Engineer: At the tip of one target helix sits a leucine, approached by two helices of a 91-residue minibinder. The target is Arabidopsis Apoptosis inhibitory 5, or possibly one domain of it.

Target sequence: MVDQYSEDANHMEKLKEFDKRLRESKDKSHGVLYDNDLSLKLQNLQDYEGIIEFSKMSIETKELGVDLIPQYFQFYASHSNQAFDAYNDIIEAVDVNITVRVQAIRNLPLFCKDASEFVSKIIDVLVQCLDIDQQE

Starting binder: PPLTPQERADAEQTAYRLDVARKLVGAYALYLRNNGASDQLIDDFLDDAAAMIAGLEEAAKRLPPRAHARLMHRSSVDLLAKTERKLEAEQ

Analyst: That leucine is the target's Leu130, on a largely hydrophobic face bordered by charged residues. Site residues are numbered 98 and up, so lower numbers belong to the binder. Every structure and outcome here is computed, not measured. Each variant is compared with the parent sequence, the best design so far.

Engineer: What verdict would you give tyrosine in place of Val20 with valine in place of Ser76?

Analyst: Very unfavourable; predicted binding falls sharply. Val20 nestles against the target's Leu126, Cys129 and Leu130, while Ser76 only grazes Leu130. The variant has no reliable placement. A large ring may crowd the valine's space, though either substitution could contribute.

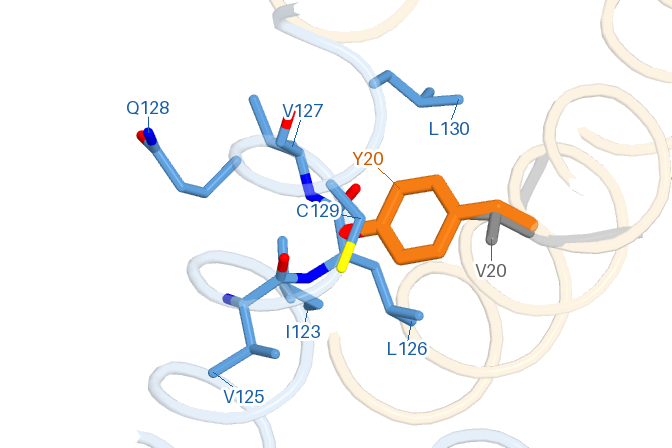
Tyrosine in place of Val20, overlaid on the parent's pose near Leu126, Cys129 and Leu130, with the old side chain gray, the new orange and target residues blue. Here and below, any dashes link polar atoms that lie close in one sampled model; some don't hold up in repeat predictions, and the text doesn't count them.

Engineer: Stronger or weaker with lysine in place of both Arg17 and Arg66, and tryptophan in place of Arg70?

Analyst: Predicted to be much weaker. Arg17 lies against the target's Leu130 and Ile132, while Arg66 and Arg70 form salt bridges with Glu136 and Asp133. Lysine keeps the charge, but tryptophan cannot pair with Asp133, which may help explain the uncertain docking.

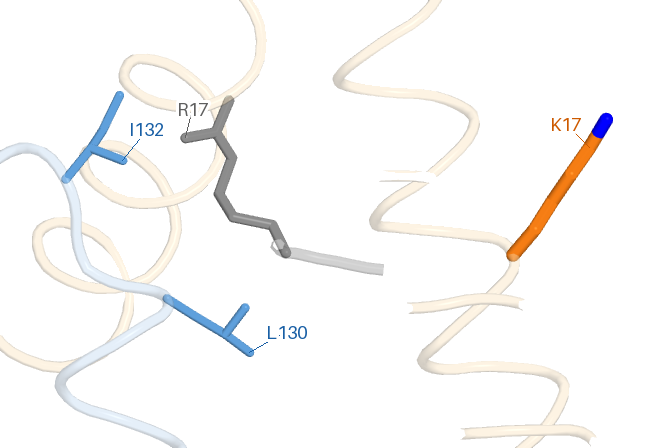
Lysine in place of Arg17, overlaid on the parent's pose beside Leu130 and Ile132.

Engineer: Up, down or flat after arginine in place of Tyr16?

Analyst: Far down in the prediction. Tyr16 covers the target's Ile98, Arg101 and Val102, and this substitution alone leaves the complex ill-defined. Arginine probably sacrifices the ring's packing while bringing like charge near Arg101.

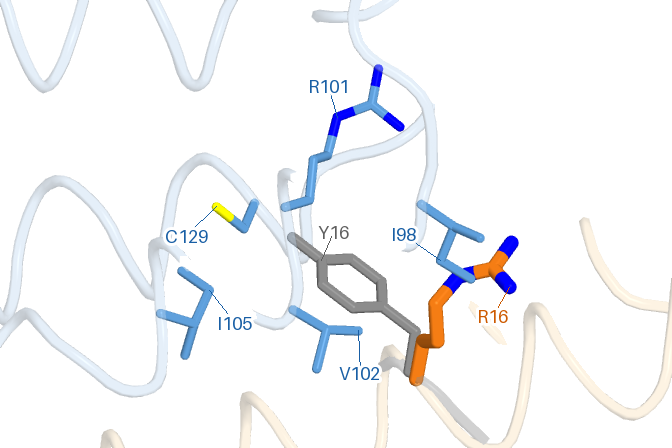
Arginine in place of Tyr16, overlaid on the parent's pose near Ile98, Arg101 and Val102.

Engineer: Is phenylalanine in place of Asn34, with asparagine in place of His73, an upgrade?

Analyst: No, a large predicted downgrade. Asn34 skims the target's Ser116 and Val119, and His73 rests on Leu130 and Asp131. No dependable arrangement emerges, perhaps from added bulk at one end or a lost ring at the other.

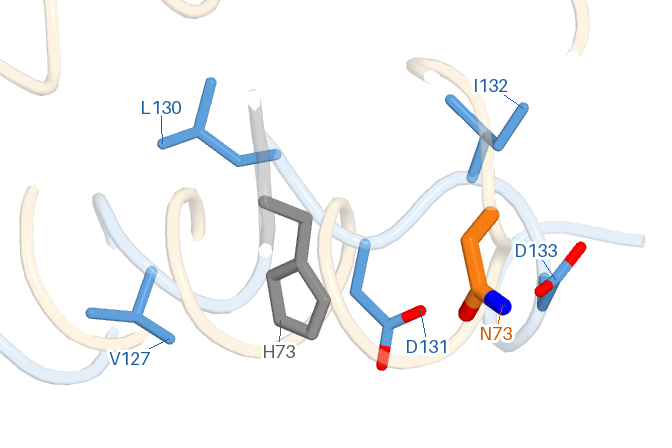
Asparagine in place of His73, overlaid on the parent's pose near Leu130 and Asp131.

Engineer: Your verdict on phenylalanine in place of both Tyr16 and His73, with lysine in place of Arg70?

Analyst: Strongly unfavourable for modelled binding. The substitutions look mild, but they alter the contacts at the target's Arg101, Leu130 and Asp133 together. With the variant's position unresolved, I can't separate their effects.

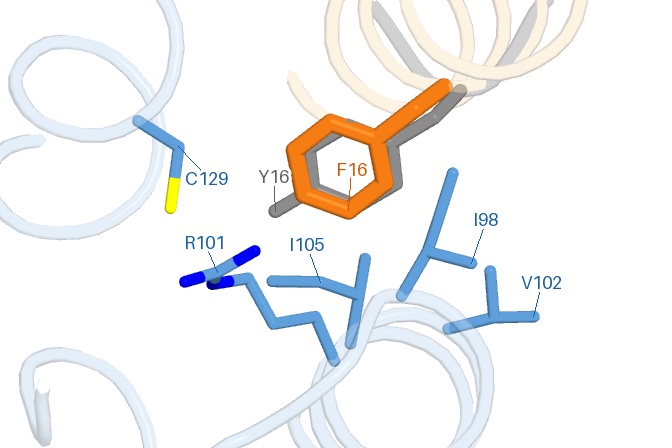
Phenylalanine in place of Tyr16, overlaid on the parent's pose near Ile98, Arg101 and Val102.

Engineer: Stronger or weaker with arginine in place of Gln13, phenylalanine in place of Tyr16 and glutamine in place of Leu24?

Analyst: Much weaker, by prediction, with no trustworthy fit. Gln13 hardly reaches the target's Ile98, whereas Leu24 sits among Ile123, Leu126 and Val127. Burying a polar amide there is plausibly costly, though Tyr16 also loses its hydroxyl.

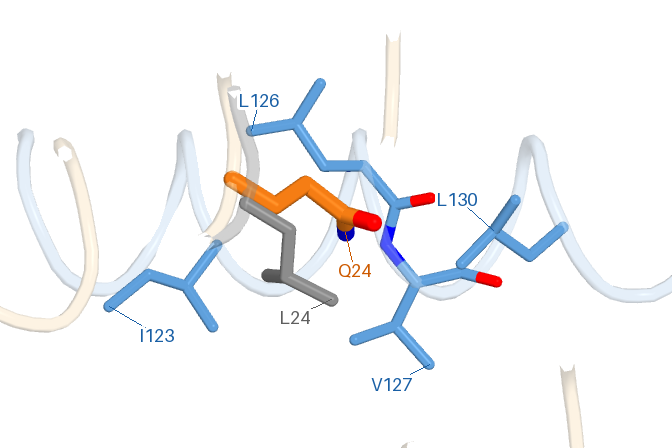
Glutamine in place of Leu24, overlaid on the parent's pose near Ile123, Leu126 and Val127.

Engineer: Which way does binding go with arginine in place of Glu12 and isoleucine in place of Arg17?

Analyst: Steeply down, as computed. Glu12 brushes the target's Ile98, and Arg17 reaches Leu130 and Ile132. The variant finds no clear seat; the charge reversal or isoleucine's shorter reach could be responsible. The starting design remains the parent sequence.

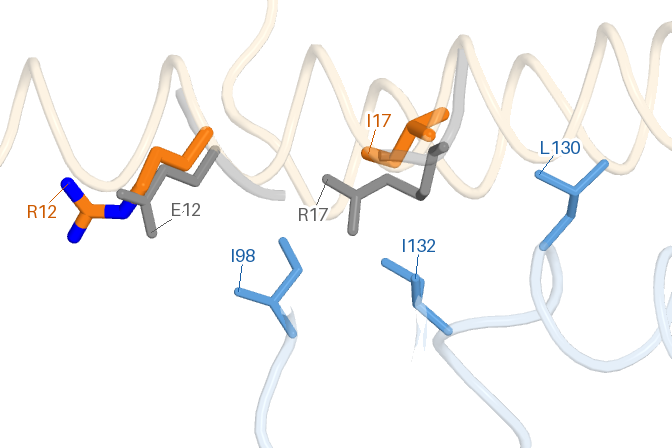
Arginine in place of Glu12 and isoleucine in place of Arg17, overlaid on the parent's pose near Ile98, Leu130 and Ile132.

Engineer: Is isoleucine in place of both Ala21 and Ala27 an upgrade?

Analyst: Yes, a predicted upgrade. Both alanines make only glancing contact. Now Ile21 presses on the target's Leu130, and Ile27 on Pro109, Ile122 and Ile123. The binder's Tyr28 also gains Ile123, while Met72 loses Leu130. The larger side chains seem to fill hydrophobic gaps, and both join the parent sequence.

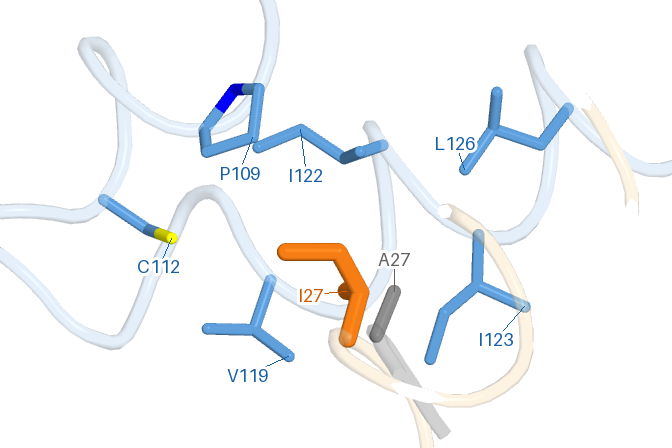
Isoleucine in place of Ala27, near Pro109, Ile122 and Ile123.

Engineer: What verdict for glutamate in place of Ile27 with histidine in place of Tyr31?

Analyst: Very unfavourable; expected binding drops heavily and the docking becomes doubtful. Ile27 and Tyr31 both lean on the target's Ile123. Glutamate puts a charge into that greasy patch and histidine offers a smaller ring, so either may hurt.

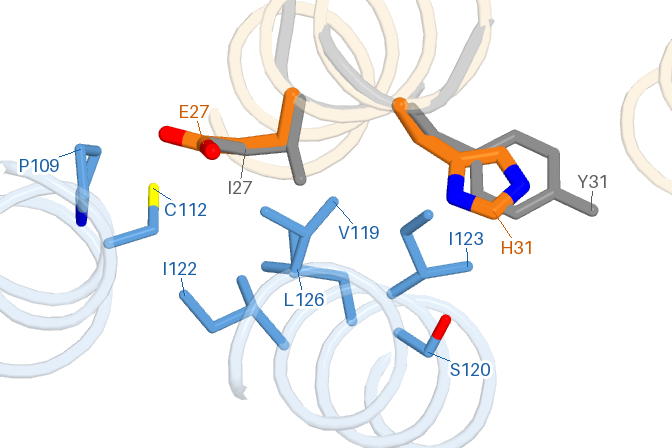
Glutamate in place of Ile27 and histidine in place of Tyr31, overlaid on the parent's pose near Pro109, Ile122 and Ile123.

Engineer: Stronger or weaker with methionine in place of Glu12, histidine in place of Arg17 and glutamate in place of Tyr31?

Analyst: Far weaker in the model, without a settled orientation. The parent's Glu12 grazes the target's Ile98, Arg17 meets Leu130, and Tyr31 covers Ile123. A carboxylate seems a poor partner for Ile123, but it isn't tested alone.

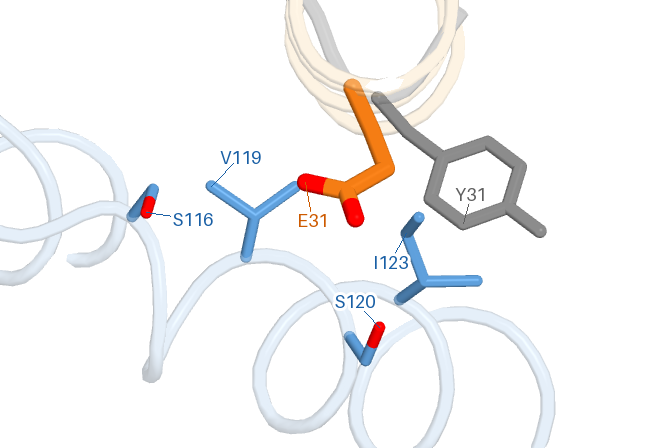
Glutamate in place of Tyr31, overlaid on the parent's pose near Val119 and Ile123.

Engineer: Up, down or flat with histidine in place of Tyr16 and tyrosine in place of Arg17?

Analyst: Sharply down, as predicted, and the placement is unreliable. Tyr16 now spans the target's Ile98, Arg101, Val102 and Ile105. Histidine may cover too little of that surface, or the new tyrosine may crowd Leu130.

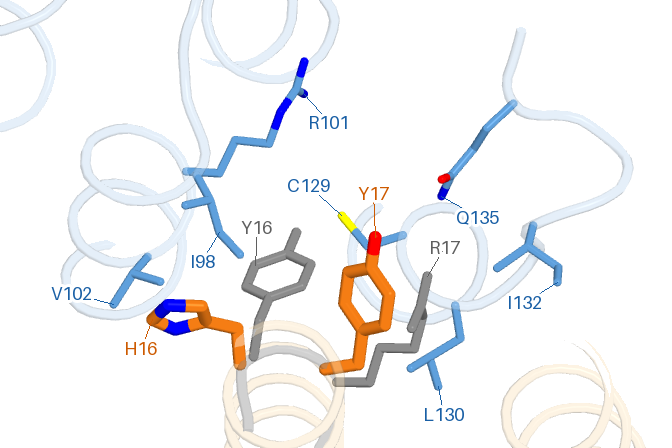
Histidine in place of Tyr16 and tyrosine in place of Arg17, overlaid on the parent's pose near Ile98, Val102 and Leu130.

Engineer: Is it an upgrade to put isoleucine in place of Thr14, histidine in place of Ala15 and tyrosine in place of His73?

Analyst: Yes, a modelled upgrade, and all three carry forward. Positions 14 and 15 make no consistent target contact before or after. Tyr73 meets the target's Leu130 and Asp131, as histidine does. Its larger ring might fit more snugly, but the contacts don't explain the gain.

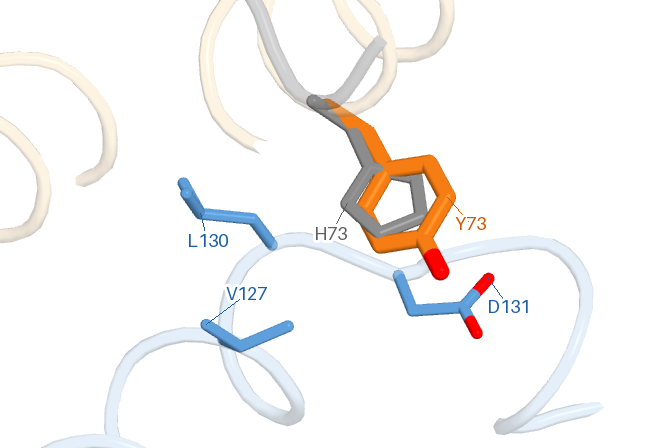
Tyrosine in place of His73, near Val127, Leu130 and Asp131.

Engineer: Your verdict on valine in place of Lys23?

Analyst: Favourable; predicted binding rises. Lys23 touches the target's Ile105 and Leu126; valine keeps both and adds Pro109. The binder's Asp19 gains a salt bridge with Arg106, and Leu30 reaches Cys112. Removing the positive charge probably suits this hydrophobic spot and may free Asp19 to pair. Val23 enters the parent sequence.

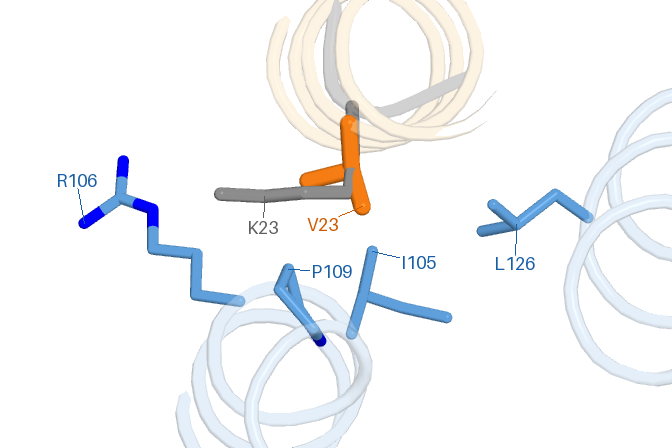
Valine in place of Lys23, near Ile105, Arg106, Pro109 and Leu126.

Engineer: Stronger or weaker with phenylalanine in place of Tyr73?

Analyst: Neither; about equal in the prediction. Both rings lie against the target's Leu130 and Asp131, suggesting the hydroxyl adds little. The parent sequence keeps tyrosine.

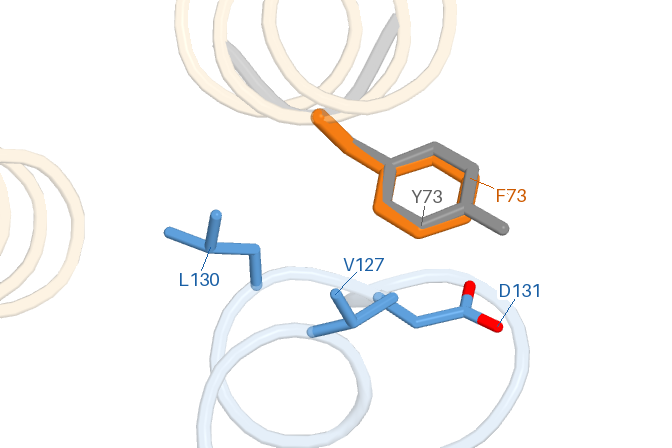
Phenylalanine in place of Tyr73, near Val127, Leu130 and Asp131.

Engineer: And binding after lysine in place of Arg17, together with phenylalanine in place of Tyr73?

Analyst: Flat, as computed. Both positions keep their contact with the target's Leu130. The binder's Leu30 loses Cys112, Ala69 loses Ile132, and Arg70 loses its bridge to Asp133, apparently at little cost. Lysine looks tolerable at 17 here, but neither substitution is kept.

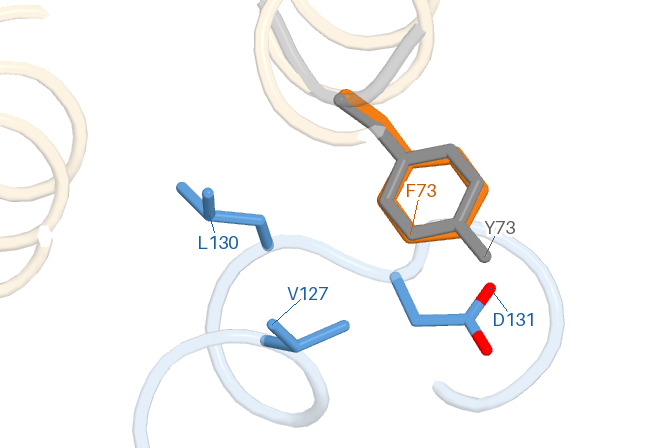
Phenylalanine in place of Tyr73, beside Leu130 and Asp131.

Engineer: Is glutamate in place of Asp19, with tyrosine in place of Val20, an upgrade?

Analyst: No, a predicted downgrade. Glu19 preserves the bridge to the target's Arg106. Tyr20 gains Val102 but loses Leu126, while the binder's Tyr16 loses Arg101 and Ile105, and Arg17 loses Leu130. The ring probably displaces its neighbours, consistent with the earlier tyrosine at 20, though neither variant isolates it.

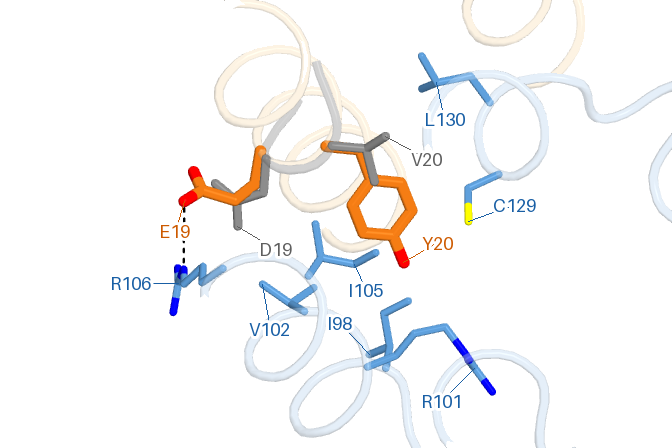
Glutamate in place of Asp19 and tyrosine in place of Val20, near Val102, Ile105, Arg106 and Leu130.

Engineer: Which design comes out best overall?

Analyst: The one carrying Ile14, His15, Ile21, Val23, Ile27 and Tyr73. Its interface is confidently modelled, and its predicted binding is far better than the starting design's.

Final binder: PPLTPQERADAEQIHYRLDVIRVLVGIYALYLRNNGASDQLIDDFLDDAAAMIAGLEEAAKRLPPRAHARLMYRSSVDLLAKTERKLEAEQ

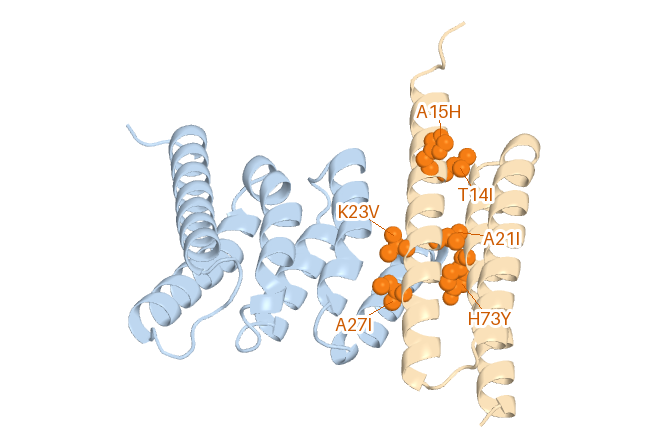
The whole final complex, with the target pale blue, the binder pale orange and side chains that differ from the start as orange spheres.

Engineer: So what does this target want from a binder?

Analyst: The predictions favour a hydrophobic stripe along the binder's first helix. Tyr16 covers the target's Ile98 to Ile105 patch. Compact valines at 20 and 23 meet Ile105 and Leu126, while Ile21, Leu24 and Ile27 cover Leu130, Val127 and Ile123, with Leu30 and Tyr31 extending the stripe to Val119. On the third helix, position 73 takes either tyrosine or phenylalanine against Leu130.

Charges sit at the rim, where the binder's Asp19, Arg66 and Arg70 pair with the target's Arg106, Glu136 and Asp133, though the last bridge appears dispensable. The clearest things to avoid are arginine at 16 and lysine at 23. Combined substitutions also argue, less directly, against a bulky ring at 20, glutamine at 24, and glutamate at 27 or 31.